The target is a PqqD family protein from Sphingomonadales, possibly a single domain of it. Its binding site combines a stretch of strand, the adjoining loops and the faces of neighbouring helices. The binder is a 118-residue nanobody. Every structure and binding effect here is computed, and none is measured.

Target sequence: MHATFVRAPDVPTAEFGDELAVMDLKSGAYIAFNRTAADIWKLLESPRSLEQLCETLERQYRIDPERCREDVEGLLRELEQMGVIHRRDG

Starting nanobody: EVQLQASGGGLVQPGGSLRLSCAASGIIGRPNAMSWYRQAPGKQREVVATINSDGSTDYQDSVEGRFTISRDMAKNTVYLQMNSLKPEDTAVYFCNAQIGRYIQIHYWGQGTQVTVSS

Predicted starting complex, target first:
């Protein structure tokens, strides 16, 4: 069973050039995603597993698989802690 | 909750010094890099100094030799020592924490004003 992740409803976002800003509603600080992170955010409109996210980005950006996985895991941990994505253990 | 609180700005005469600090809390991952940016009136925000996770540093040419970025790992705080300040250093200074190398989250806090004038 692989966990999947999906965006929480009603998370405000804004686009600034090639970046996507997501407001942290609890602290007033904000986060921005670079282009690759923004692509993950878009993919998370539907439930995706870590493997699905990595396979998509590796193909599109030709990133080393181990480094891609490390970065995606880090992204998902930060987003889950902020409450802007939900983990579904399956 | 994530907080990046920049402080230490102020009004200073040319040739003076200031020390900025940025305390980060609530970030789950270890930042790949922490940076100081600045934005002067009517200009785009620009990177001033970066300290990478391996301790290496990078500086904008206009500040190299005058500014020093450093960090305190125990306090999760980054500093910018600014010496020999010039009027062109006048700007709002922001700290930034980057998670990830290729797939990046950037955390931005509020800025602190630095004004260098006689």

Numbering is sequential along each chain, with no antibody scheme. The binder's CDR3 loop and adjacent framework run along target residues Y30 to N34, and CDR3 also meets the helix bearing target D71 and E78. CDR1 sits beside target E78 too. Each variant is made from the working design, the best so far, initially the starting nanobody.

Should Y102N+Y107D be avoided? In CDR3, binder Y102 rests against target I63 and R67 and hydrogen-bonds to R67, while binder Y107 touches target I31 and hydrogen-bonds to E78.

Result: Yes, predicted binding drops sharply. No reliable pose emerges, so the new contacts are unknown. Small polar side chains may be unable to replace the surface of two rings.

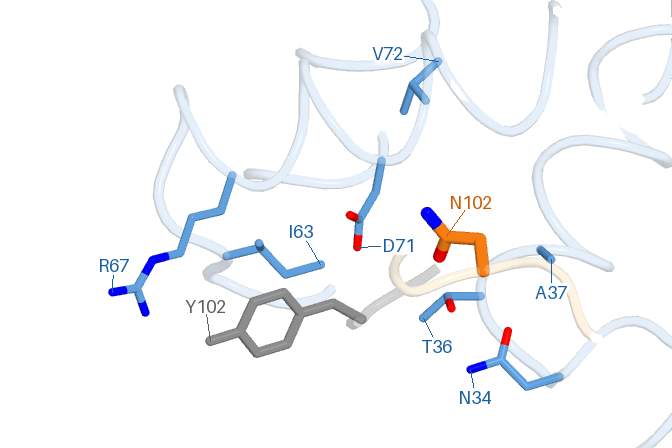
Y102N is laid onto the earlier design's pose, with the old side chain gray, the new one orange and target residues, including I63, R67 and D71, blue. Here and below, any dashes link polar atoms that lie close in one sampled model; the description keeps to bonds found in a majority of the models.

Is the Y102W+I105F+H106V variant expected to hold the target as well as before? Binder Y102 meets target I63 and R67, binder I105 lies against target I31, F33, L75 and E78, and binder H106 pairs backbones with target A32.

Result: No, it is predicted to hold far less well. W102 shifts toward target L57 and Y61, losing R67 and D71. F105 adds target M82, and V106 keeps the pairing. The larger rings may unsettle the loop, though neither is tested alone.

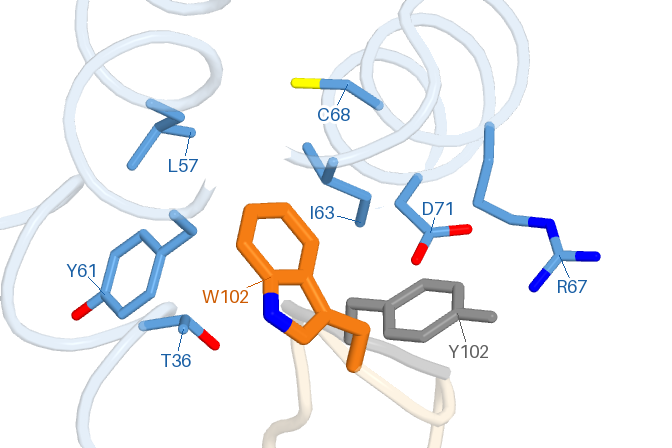
Y102W is shown with target L57, Y61, I63, R67 and D71.

Does G29A+Y107N give the target a stronger predicted partner? Binder G29, in CDR1, makes a backbone hydrogen bond with target E78, which binder Y107 also bonds to while covering target I31.

Result: No, a much weaker one is predicted. Binder A29 has no lasting contact, N107 only grazes target A29, and binder I28 loses its bond to target E78. The grip on that glutamate seems to loosen from both loops.

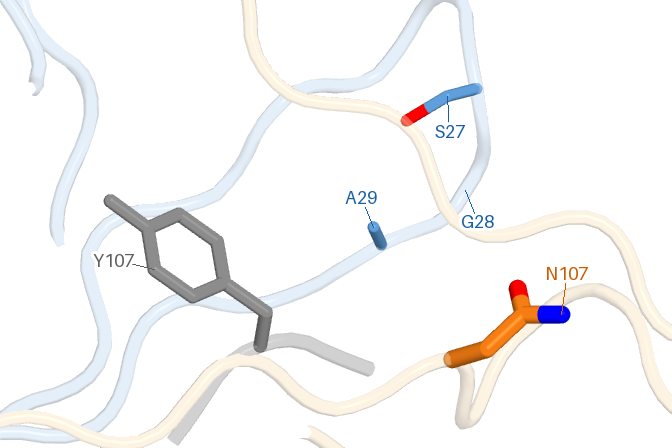
Y107N appears near target S27, G28 and A29, with the old binder laid onto the new pose.

Is I27K+G29A predicted to bind better or worse than the working design? In CDR1, I27 only brushes target E78, while G29 bonds to it.

Result: Far worse, by prediction. K27 merely skims target E78 and Q81, and binder positions 28 and 29 both lose their backbone bonds to E78. Both alanine variants share this loss, suggesting that the added methyl group disturbs the loop.

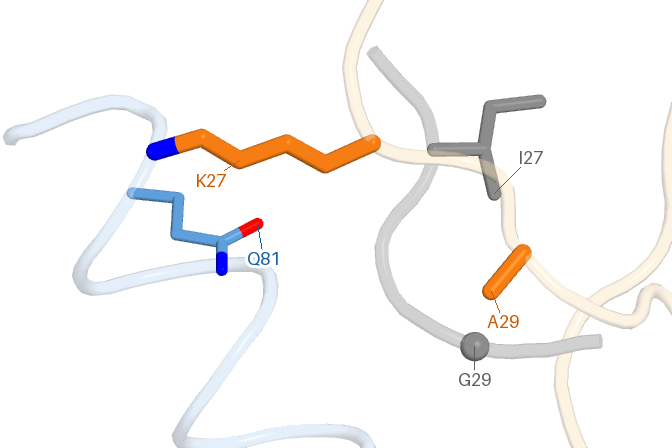
G29A and I27K appear near target Q81, with the old binder laid onto the new pose.

Does G29S+R101K make this a weaker binder, as modelled? Both original residues make backbone hydrogen bonds, G29 to target E78 and R101, in CDR3, to target D71.

Result: Yes, it is computed to be weaker. Both bonds survive and S29 gains another to target E78, but K101 sits near the positive charge of target R67. Repulsion in this pose, or the loss of glycine's flexibility, could outweigh the gain.

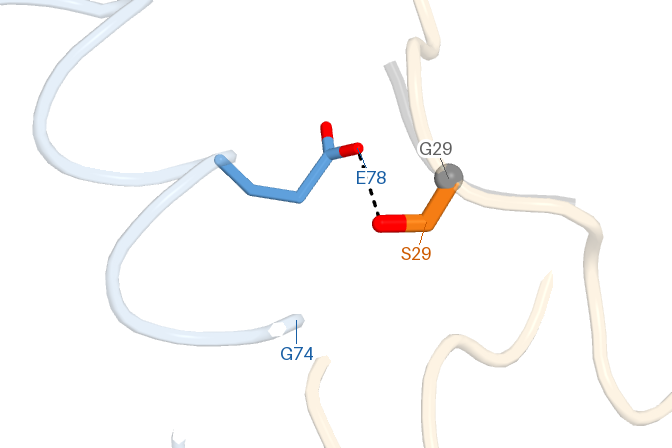
G29S is shown with target G74 and E78.

Should G29H+I103V+Q104I be avoided? Binder G29 bonds to target E78. In CDR3, I103 nestles among target T36, A37, I40, L57, C68 and D71, and Q104 pairs backbones with target N34.

Result: Yes, modelled binding drops. H29 keeps the bond and reaches target G74 and R77, V103 trades target L57 and C68 for L75, and I104 stays paired. These contacts do not readily explain the decline.

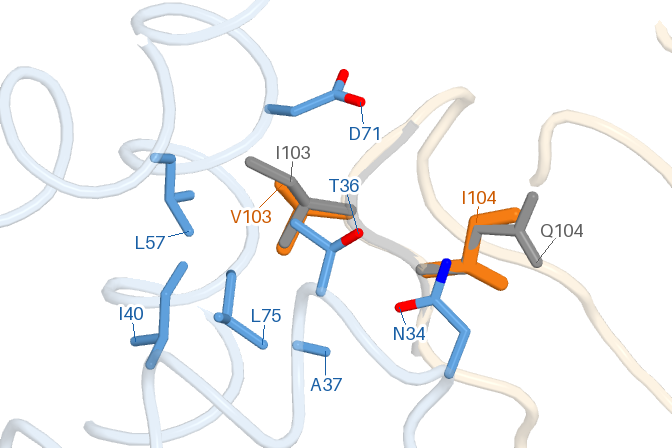
I103V and Q104I are shown with target N34, T36, A37, I40 and L75.

Is I28E+Q104M+Y107F computed to hold the target as well as before? Binder I28 leans on target R77, E78 and Q81, Q104 pairs with target N34, and Y107 contacts target I31 and E78.

Result: No, its predicted hold is far poorer. E28 gains a hydrogen bond to target Q81 and M104 stays paired. F107 leaves target I31 and touches E78 without bonding, and binder R45 loses its bond to target Y30. One plausible cost is the new negative charge beside target E78.

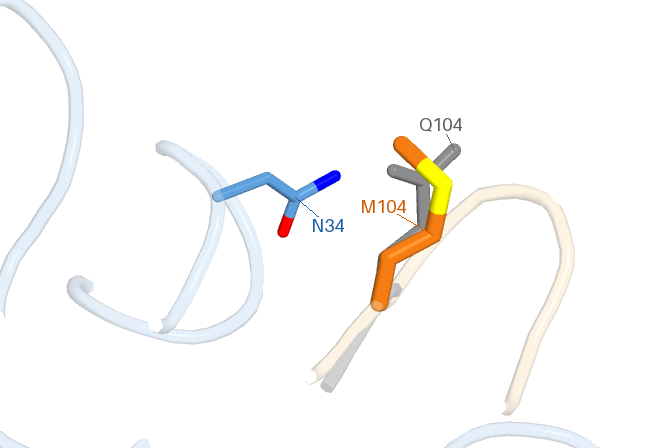
Q104M is shown with target N34.

Is I99L+G100K+Y102F expected to give the target a stronger partner? Within CDR3, I99 touches target E78, G100 grazes target D71, and Y102 both rests on and bonds to target R67.

Result: No, the prediction is a far weaker one, with no dependable pose. Phenylalanine lacks tyrosine's hydroxyl, and lysine adds bulk and charge where glycine may let the loop turn. Either could matter.

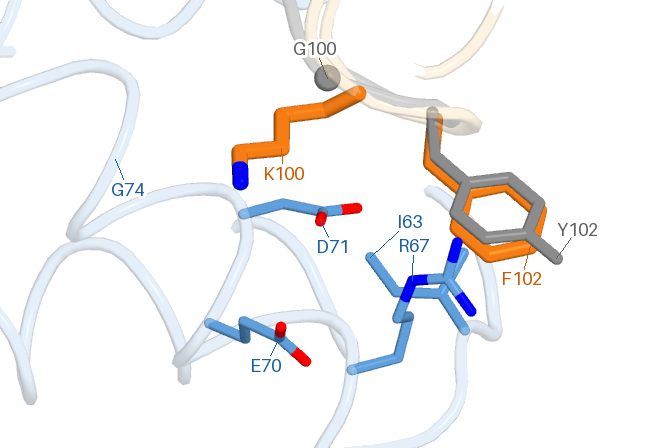
Y102F and G100K are shown with target I63, R67, E70 and D71.

Is Y102S+I103Y+I105E expected to bind better or worse? Binder Y102 covers target I63 and R67, I103 reaches toward target A37, I40 and L57, and I105 lies on target I31, F33 and L75.

Result: Much worse, as computed, and its placement is uncertain. Putting a carboxylate on a hydrophobic patch is usually costly, and tyrosine may be too large for position 103, but the effects cannot be separated.

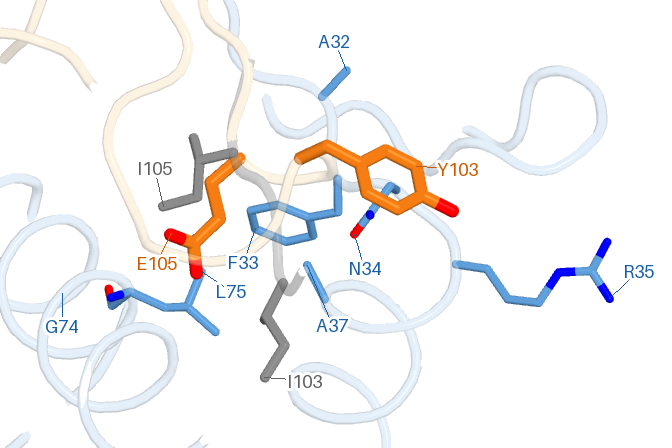
I103Y and I105E are laid onto the earlier design's pose near target F33, N34, A37 and L75.

Does Q104R+I105F weaken modelled binding? Binder Q104 pairs with target N34, and I105 occupies the patch around target F33.

Result: Yes, predicted binding is much weaker, and no trustworthy pose is found. Both variants containing I105F fare badly, hinting that the patch prefers an aliphatic side chain, although the arginine may contribute here.

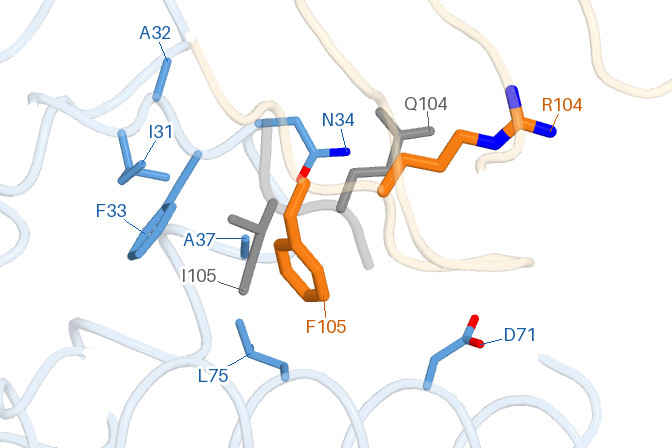
I105F and Q104R are shown with target I31, F33, N34 and L75.

Should G29Y+Y102L+I103S be avoided? Binder G29 bonds to target E78, Y102 lies against target I63 and R67, and I103 fills the pocket by target T36 and A37.

Result: Yes, expected binding falls steeply. The pose is too uncertain to read. Serine may leave the pocket underfilled, while the other substitutions remove a ring from CDR3 and could crowd CDR1.

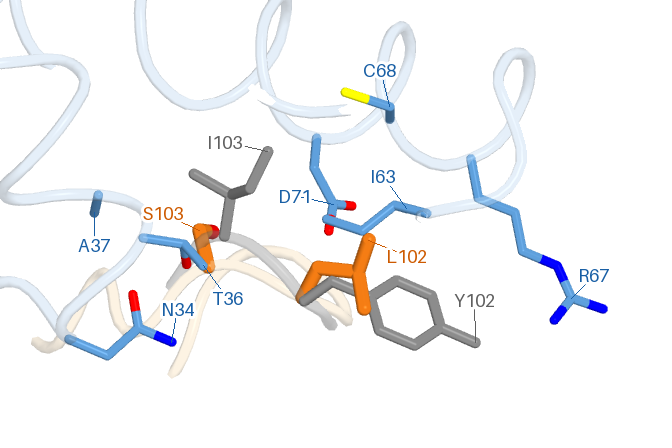
I103S and Y102L are laid onto the earlier design's pose near target T36, A37, I63 and R67.

Is I27S+I28P+Y102R predicted to hold the target as well as before? Binder I27 skims target E78, I28 rests on it and makes a backbone bond to it, and Y102 adjoins target R67.

Result: No, the modelled hold is far weaker, without a settled pose. Proline has no backbone NH to donate, and arginine could repel target R67, so either loop may suffer.

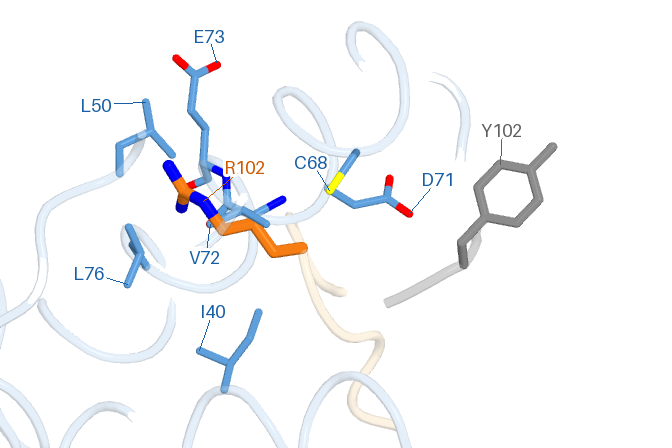
Y102R is laid onto the earlier design's pose near target I40, C68, D71 and V72.

Does R101K+Q104S+H106F give the target a stronger predicted partner? All three CDR3 residues make backbone hydrogen bonds, to target D71, N34 and A32 respectively.

Result: Yes, a stronger partner is predicted, and it becomes the working design with all three substitutions. Those bonds persist. Binder I103 exchanges target I40 for I63, and Y107 settles against target E78. Positions held through the backbone may have freedom to change side chain, but the contacts do not reveal which substitution helps.

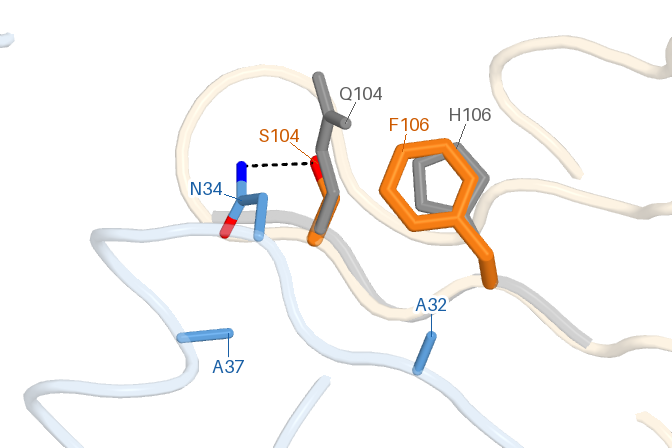
Q104S and H106F are shown with target A32, N34 and A37.

Is I99K+K101R+Y102K computed to bind better or worse than this working design? Binder I99 touches target E78 and K101 bonds to target D71. Y102 covers target I63 and R67, with backbone bonds to N34, T36 and D71.

Result: Far worse, by prediction. K99 forms a salt bridge with target E78, but binder G29 loses its bond there. K102 leaves target I63 and R67, and binder positions 101 to 103 all lose their bonds to target D71. A salt bridge apparently cannot repay the disruption of this network.

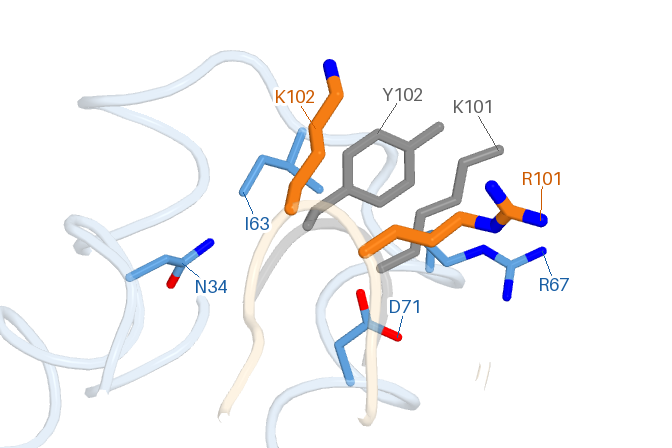
Y102K and K101R are shown with target N34, I63, R67 and D71.

Is I27N+I28Y+G29H expected to make a weaker binder? Binder I27 grazes target E78, I28 rests on target E78 and Q81, and G29 bonds to the same glutamate.

Result: Yes, it is computed to be much weaker. H29 hydrogen-bonds to target E78 and Q81, but Y28 finds no stable contact. The binder's framework also loses contacts with target S27 and Y30, suggesting that a bulkier CDR1 shifts how the nanobody sits.

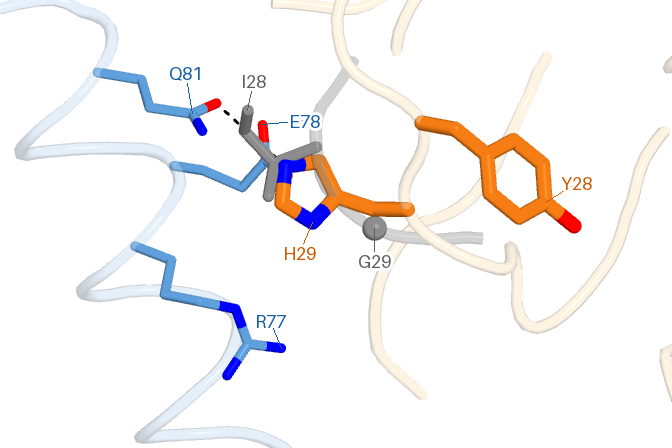
G29H and I28Y are shown with target R77, E78 and Q81.

Should I28T+I99V be avoided? Both binder isoleucines lie against target E78, and I28 also reaches target Q81.

Result: Yes, predicted binding declines. V99 still touches target E78, whereas T28 keeps only its backbone bond. Lost packing from the smaller, more polar threonine is a likely cause.

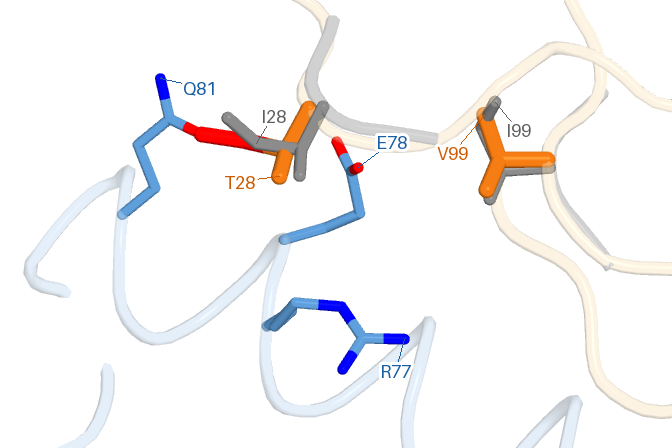
I28T and I99V are shown with target R77, E78 and Q81.

Is I103V+Y107F expected to hold the target as well as before? Binder I103 sits among target T36, A37, I63, C68 and D71. Y107 lies on target I31, E78 and M82 and hydrogen-bonds to E78.

Result: Yes, and it is predicted to hold better, so both substitutions join the working design. V103 trades target I63 and C68 for V72, and F107 keeps its packing without the hydrogen bond. Hydrophobic fit may matter more here than the hydroxyl. Each substitution also appears in an earlier losing variant, so the accompanying residues probably matter, and neither earns the credit alone.

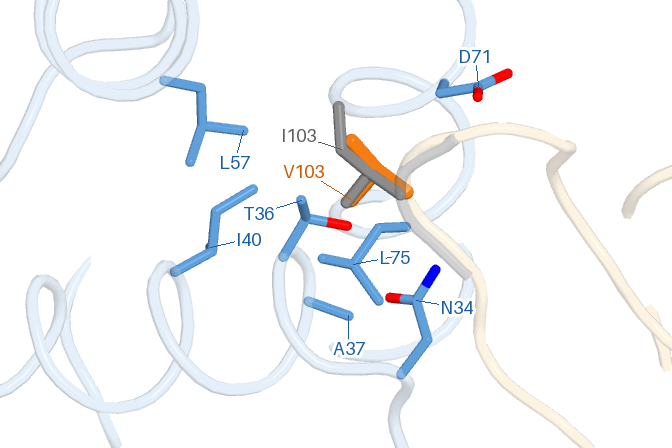
I103V is shown with target T36, A37, I40, D71 and L75.

The best design overall carries R101K+I103V+Q104S+H106F+Y107F. It is predicted to bind better than the start, with a confidently modelled interface.

Final nanobody: EVQLQASGGGLVQPGGSLRLSCAASGIIGRPNAMSWYRQAPGKQREVVATINSDGSTDYQDSVEGRFTISRDMAKNTVYLQMNSLKPEDTAVYFCNAQIGKYVSIFFWGQGTQVTVSS

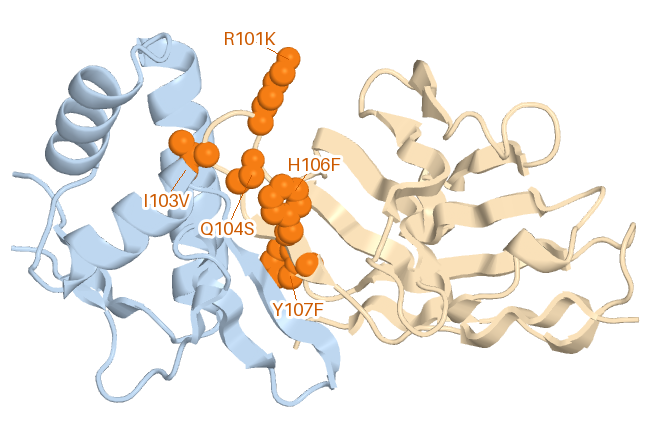
The whole final complex shows the target in pale blue, the binder in pale orange and the side chains that differ from the start as orange spheres.

What, then, does this target want? The predictions favor a binder whose positions 104, 106 and 108 pair backbones with target N34, A32 and Y30, while positions 101 to 103 keep backbone bonds to target D71. On that frame they favor tyrosine at 102 against target I63 and R67, valine or isoleucine at 103, isoleucine at 105 on target I31, F33 and L75, and an aromatic ring at 107. Binder K101, S104 and F106 are favored as a group, and V103 and F107 as a pair added to it. In CDR1, the preference is for I28 and G29, both with backbone bonds to target E78.

The predictions disfavor every variant that replaces binder I28, G29, I99, Y102 or I105, though always alongside other substitutions. They argue against extra bulk in CDR1, charge in place of hydrophobic contacts, and new polar bonds gained at the expense of the backbone network.